# Shaping a minibinder for a ferredoxin surface

How can a small protein grip a surface where acidic side chains lie beside nonpolar patches? Carboxylates are costly to pull out of water without polar partners, while nonpolar groups call for a close fit. That was the problem posed by our target, a non-heme iron oxygenase ferredoxin subunit from Pseudomonadota.

The target sequence: MVETAVLCPVADIPEGEIRAEFLPNGTVIALYKVDGDIYATEDTCTHGAASLSEDGTLKGKVVECSWHNGCFDITTGEACASPCSEALRTYPVKIVGGIINVEYEGS

The starting minibinder, 70 residues long: DEEERAIRRAREMIREMKREGVSRLRVLLPDGIVVAYNPRRRVFRVFWRRNGRSVQRRIDRNLNVLPPRQ

All structures and binding effects here were computed, not measured. Each mutant was made from the best design so far, the current lead, and compared with it.

## 1. R40M and V43T

The mutant carrying R40M and V43T was predicted to outperform the starting design. In a binder loop, R40 had rested against target W67; methionine reached target A50 and H68 as well, suggesting that a flexible nonpolar chain suited this patch. Binder T43, on strand 3, only grazed target E54. Several contacts elsewhere disappeared, and neither substitution was tested alone. Both were carried forward.

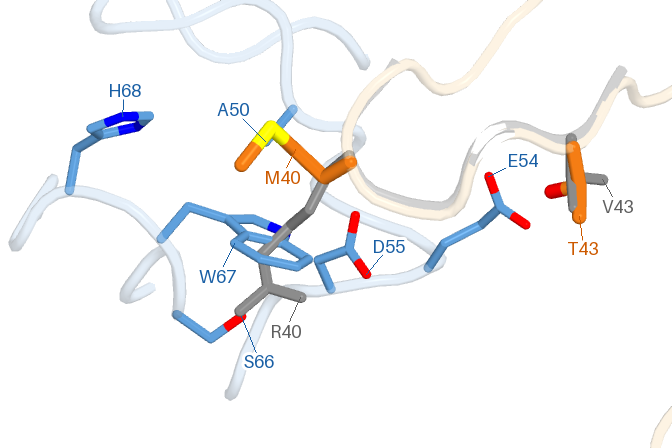
R40M and V43T near target A50, E54, W67 and H68, with old side chains gray, new ones orange and target residues blue. The close-ups each come from a single predicted structure, whose polar contacts are dashed; the description keeps to bonds found in a majority of the models.

## 2. V34L and R41I

With V34L and R41I, predicted binding weakened relative to the current lead. On binder strand 2, leucine kept valine's contact with target F22 but lost G26. In the loop, isoleucine gave up arginine's salt bridge to target D55 and hydrogen bond to the E54 backbone. Either loss could have mattered, and the pair was dropped.

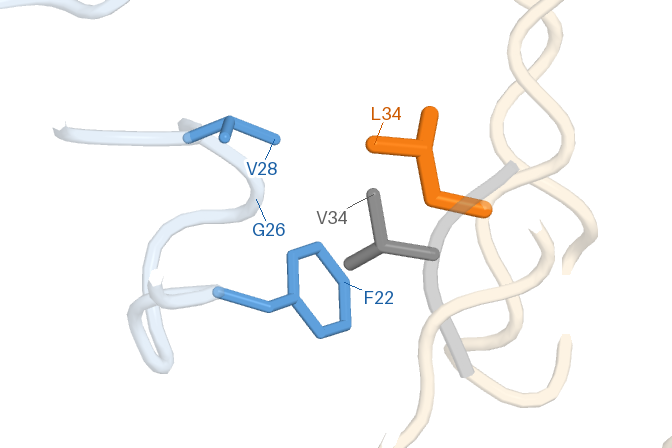
V34L beside target F22, G26 and V28.

## 3. R26D

Essentially no effect on affinity was expected from R26D. On binder strand 1, arginine had hydrogen-bonded to the backbone of target G26; aspartate bonded to that of V28 instead. Trading one backbone partner for another may explain why reversing the charge was tolerated. The current lead kept arginine.

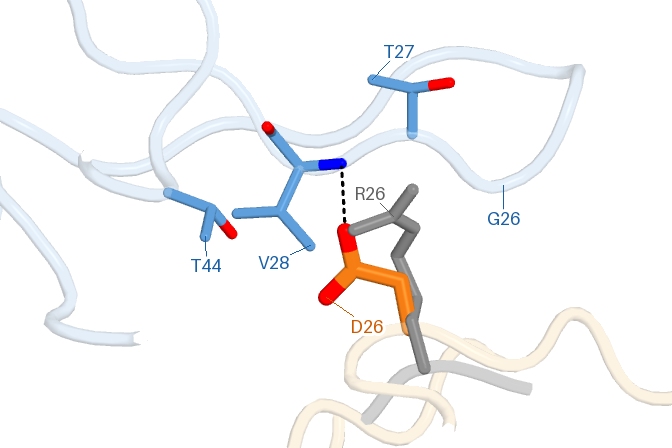
R26D beside target G26, T27 and V28.

## 4. R45A

The binder with R45A was expected to bind less avidly than the current lead. From strand 3, arginine had formed salt bridges with target D43 and E54 and hydrogen bonds with S51 and S53. Alanine offered neither charge nor side-chain donors and scarcely reached E54, which probably explains the setback. Arginine stayed.

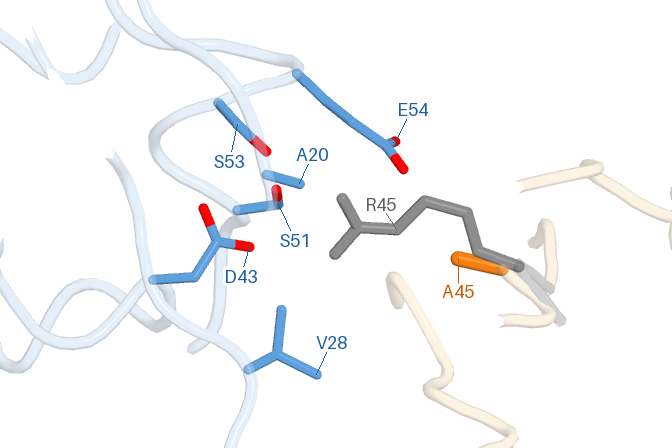
R45A facing target D43, S51, S53 and E54.

## 5. R53K

R53K left predicted affinity about where it was. On binder strand 4, lysine preserved the salt bridge to target D12 but lost arginine's packing against P9, a contact that apparently mattered little. The substitution was not adopted.

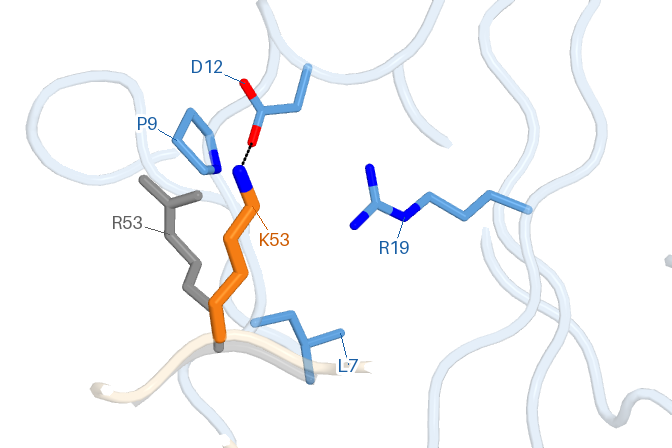
R53K near target P9 and D12.

## 6. R45Q and R69E

Modelled binding with R45Q and R69E worsened. Glutamine still lay against target E54 but, being shorter and neutral, reproduced none of arginine's polar links. Binder loop position 69 had no lasting contact either way. Contacts shifted elsewhere, including a new salt bridge from binder R58 to target E54, apparently without compensating. Neither substitution was kept.

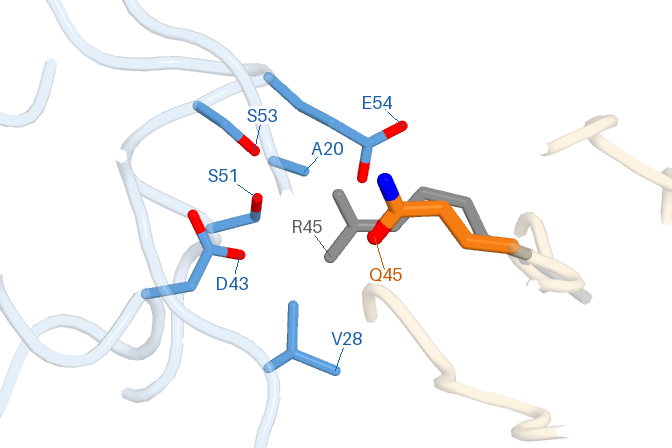
R45Q among target D43, S51, S53 and E54.

## 7. R69L

R69L outperformed the current lead in predicted binding and was carried forward. Neither side chain at this loop position steadily engaged the target. Elsewhere, binder R41 gained packing against target D55, while binder R26 lost it against target V28. These contacts did not clearly explain the gain.

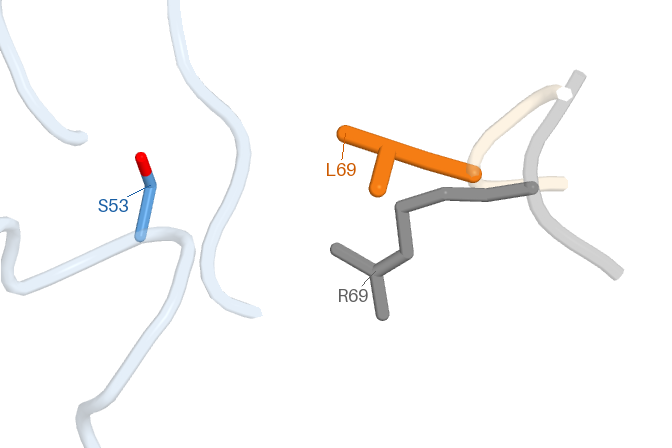
R69L shown with target S53.

## 8. W48L and R49Y

For W48L and R49Y, both on strand 3, the prediction was greatly weakened binding. Binder position 48 only brushed target F22 before and after. Tyrosine at 49 still packed against F22 but lost arginine's hydrogen bond to its backbone. That loss may have hurt despite new hydrogen bonds elsewhere, or removing tryptophan may have unsettled the binder's fold. The current lead stood.

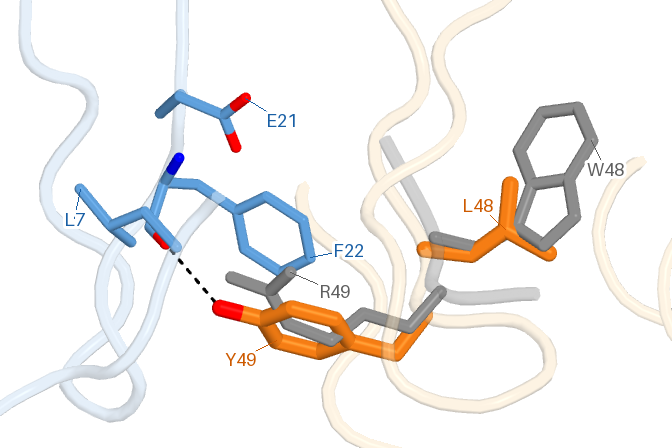
W48L and R49Y near target E21 and F22.

## 9. K18I and P39R

The computed effect of K18I and P39R on affinity was beneficial. Binder position 18, in helix 1, had no steady target partner. In the loop, arginine at 39 kept proline's packing against target A49 and added a backbone-to-backbone hydrogen bond with it. Replacing proline frees the backbone and supplies an amide hydrogen, a plausible benefit, although K18I could also have contributed. Both entered the current lead.

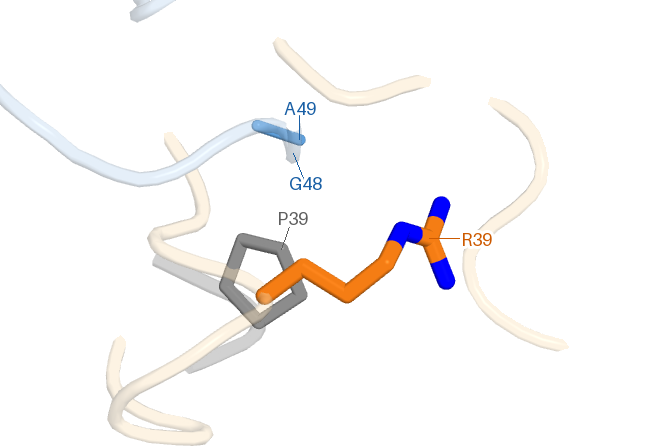
P39R beside target G48 and A49.

## 10. R45I

The R45I mutant was predicted to hold the target less tightly and was set aside. Isoleucine packed against target E54, but the salt bridges and the hydrogen bonds to the serines vanished. Nonpolar bulk seemed a poor replacement for a guanidinium group here.

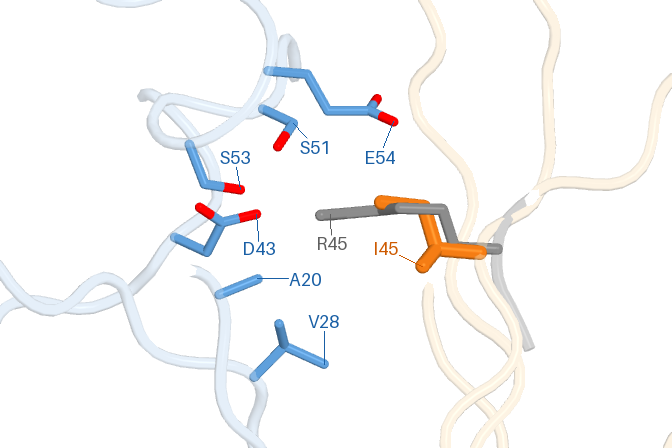
R45I facing target D43, S51, S53 and E54.

## 11. R26F and L69R

Together, R26F and L69R weakened predicted affinity. Phenylalanine retained packing on target G26 and T27 but lost the hydrogen bond to the G26 backbone. Binder L69, which by now lay against target E54, reverted to an arginine that bonded to that residue's backbone. Undoing the earlier favorable substitution may have contributed, but the effects were not separated. Both were discarded.

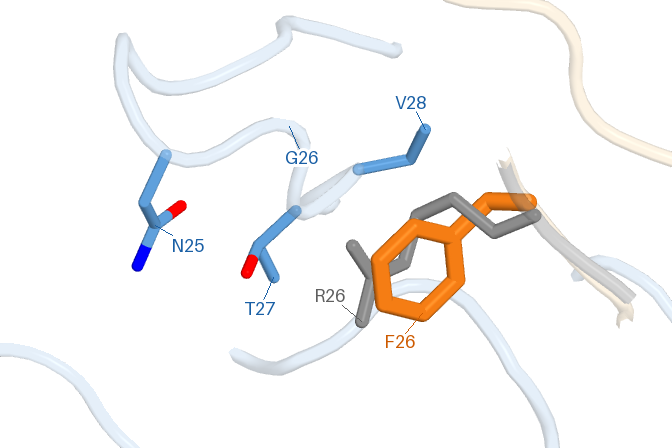
R26F beside target G26 and T27.

## 12. L25I and F47W

Computed binding with L25I and F47W worsened sharply. The loop isoleucine made fuller contact with target A49, while tryptophan on strand 3 met the same target residues as phenylalanine: A20, F22 and V28. However, binder V34, M40 and R41 each lost some packing. Perhaps the larger ring displaced the interface, though L25I could share the blame. Neither was retained.

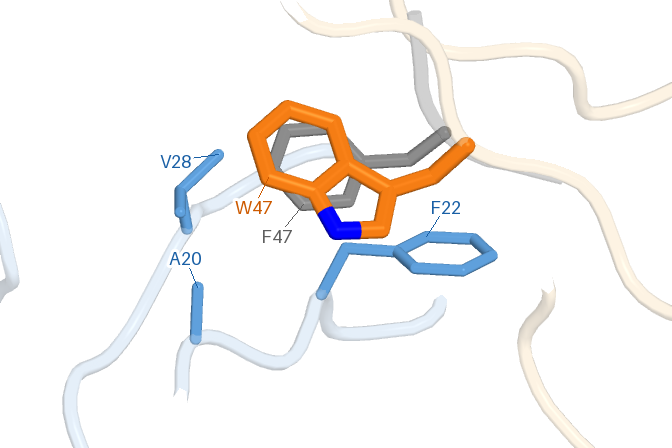
F47W against target A20, F22 and V28.

## 13. M40F

M40F roughly matched the current lead in predicted binding. Phenylalanine kept contact with target A50 and W67 and exchanged H68 for D55, suggesting room for more than one nonpolar shape. Methionine remained.

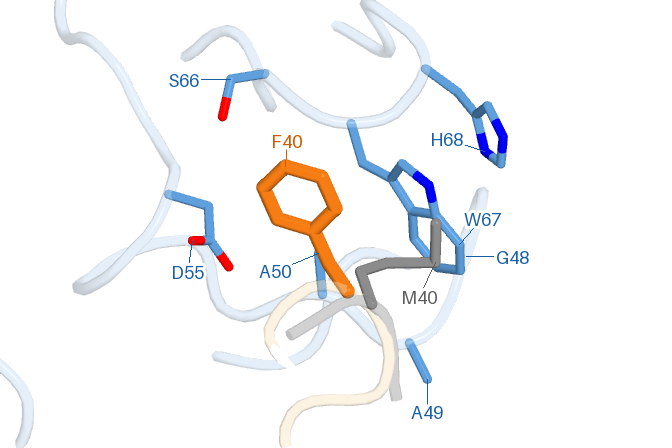
M40F near target A50, D55, W67 and H68.

## 14. R45Y and G52K

With R45Y and G52K, predicted binding fell far below that of the current lead. Binder G52, in a loop, had only skimmed target L7. The mutant could not be placed reliably on the target, so its contacts were unknown. Losing binder R45's polar network was a likely factor, but replacing a flexible glycine might also have hurt. The pair was dropped.

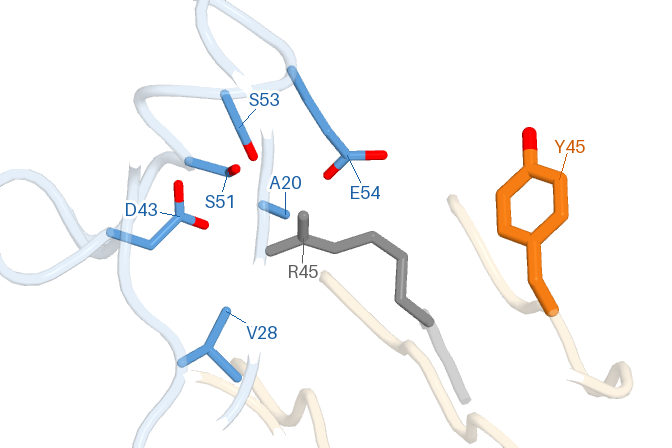
R45Y, laid onto the earlier design's pose, near target D43, S51, S53 and E54.

## 15. R53I and S54A

No appreciable effect on affinity was expected from R53I and S54A, both on strand 4. Isoleucine abandoned the contacts with target P9 and D12, while alanine, like serine, leaned on target F22. The D12 salt bridge thus appeared dispensable, unless alanine offset its loss. The current lead was unchanged.

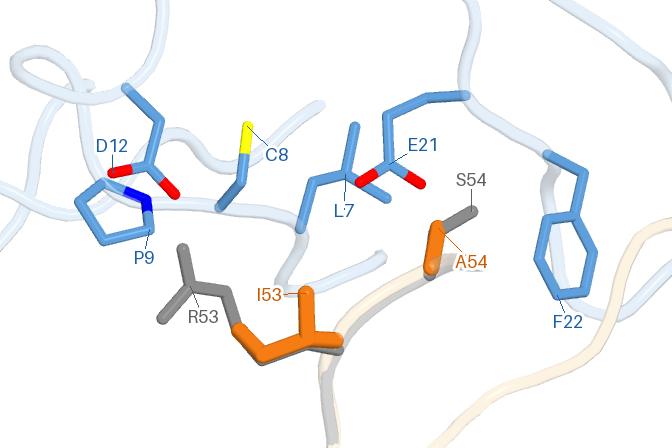
R53I and S54A near target P9, D12 and F22.

## 16. R39H and R58F

The binder with R39H and R58F was expected to bind far less avidly. Histidine lost the backbone hydrogen bond and most of the contact with target A49. On strand 4, phenylalanine pressed against target E54, which arginine had hardly touched. A loosened loop or a nonpolar ring beside a carboxylate could have been responsible, despite a new salt bridge from binder R41 to target E54. Neither substitution was kept.

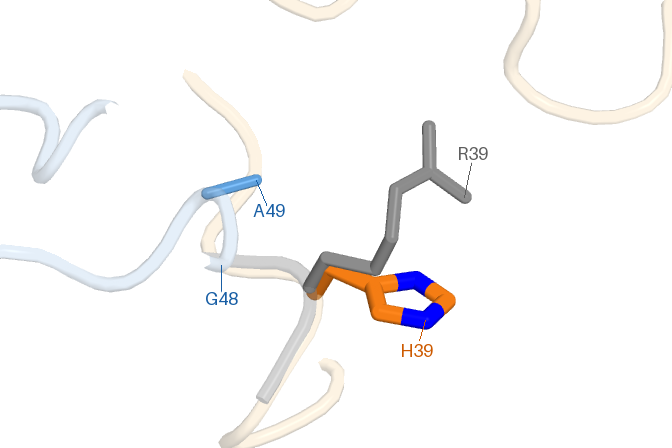
R39H beside target G48 and A49.

## What this target wants from a binder

The best design carried K18I, P39R, R40M, V43T and R69L. It was predicted to bind far better than the start, with a confidently modelled interface.

Its sequence: DEEERAIRRAREMIREMIREGVSRLRVLLPDGIVVAYNRMRRTFRVFWRRNGRSVQRRIDRNLNVLPPLQ

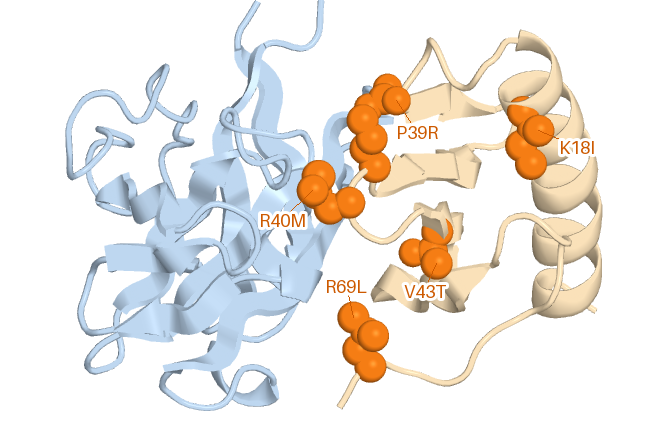
The final complex, with the target pale blue, the binder pale orange and side chains that differ from the start as orange spheres.

Most clearly, the predictions favored arginine at binder position 45, facing target D43, S51, S53 and E54. Every mutant that replaced it fared worse. They also favored leucine over arginine at 69, for uncertain reasons, and accepted either methionine or phenylalanine at 40, against target W67.

Paired substitutions gave more tentative support to binder V34 and F47 on the nonpolar patch around target F22, and to binder R39, R41 and R49 for hydrogen bonds to the target backbone. Binder positions 26, 53 and 54 tolerated some change. On these predictions, a designer should preserve the polar partners of the acidic cluster and the backbone, and avoid enlarging the side chains that already fit the F22 patch.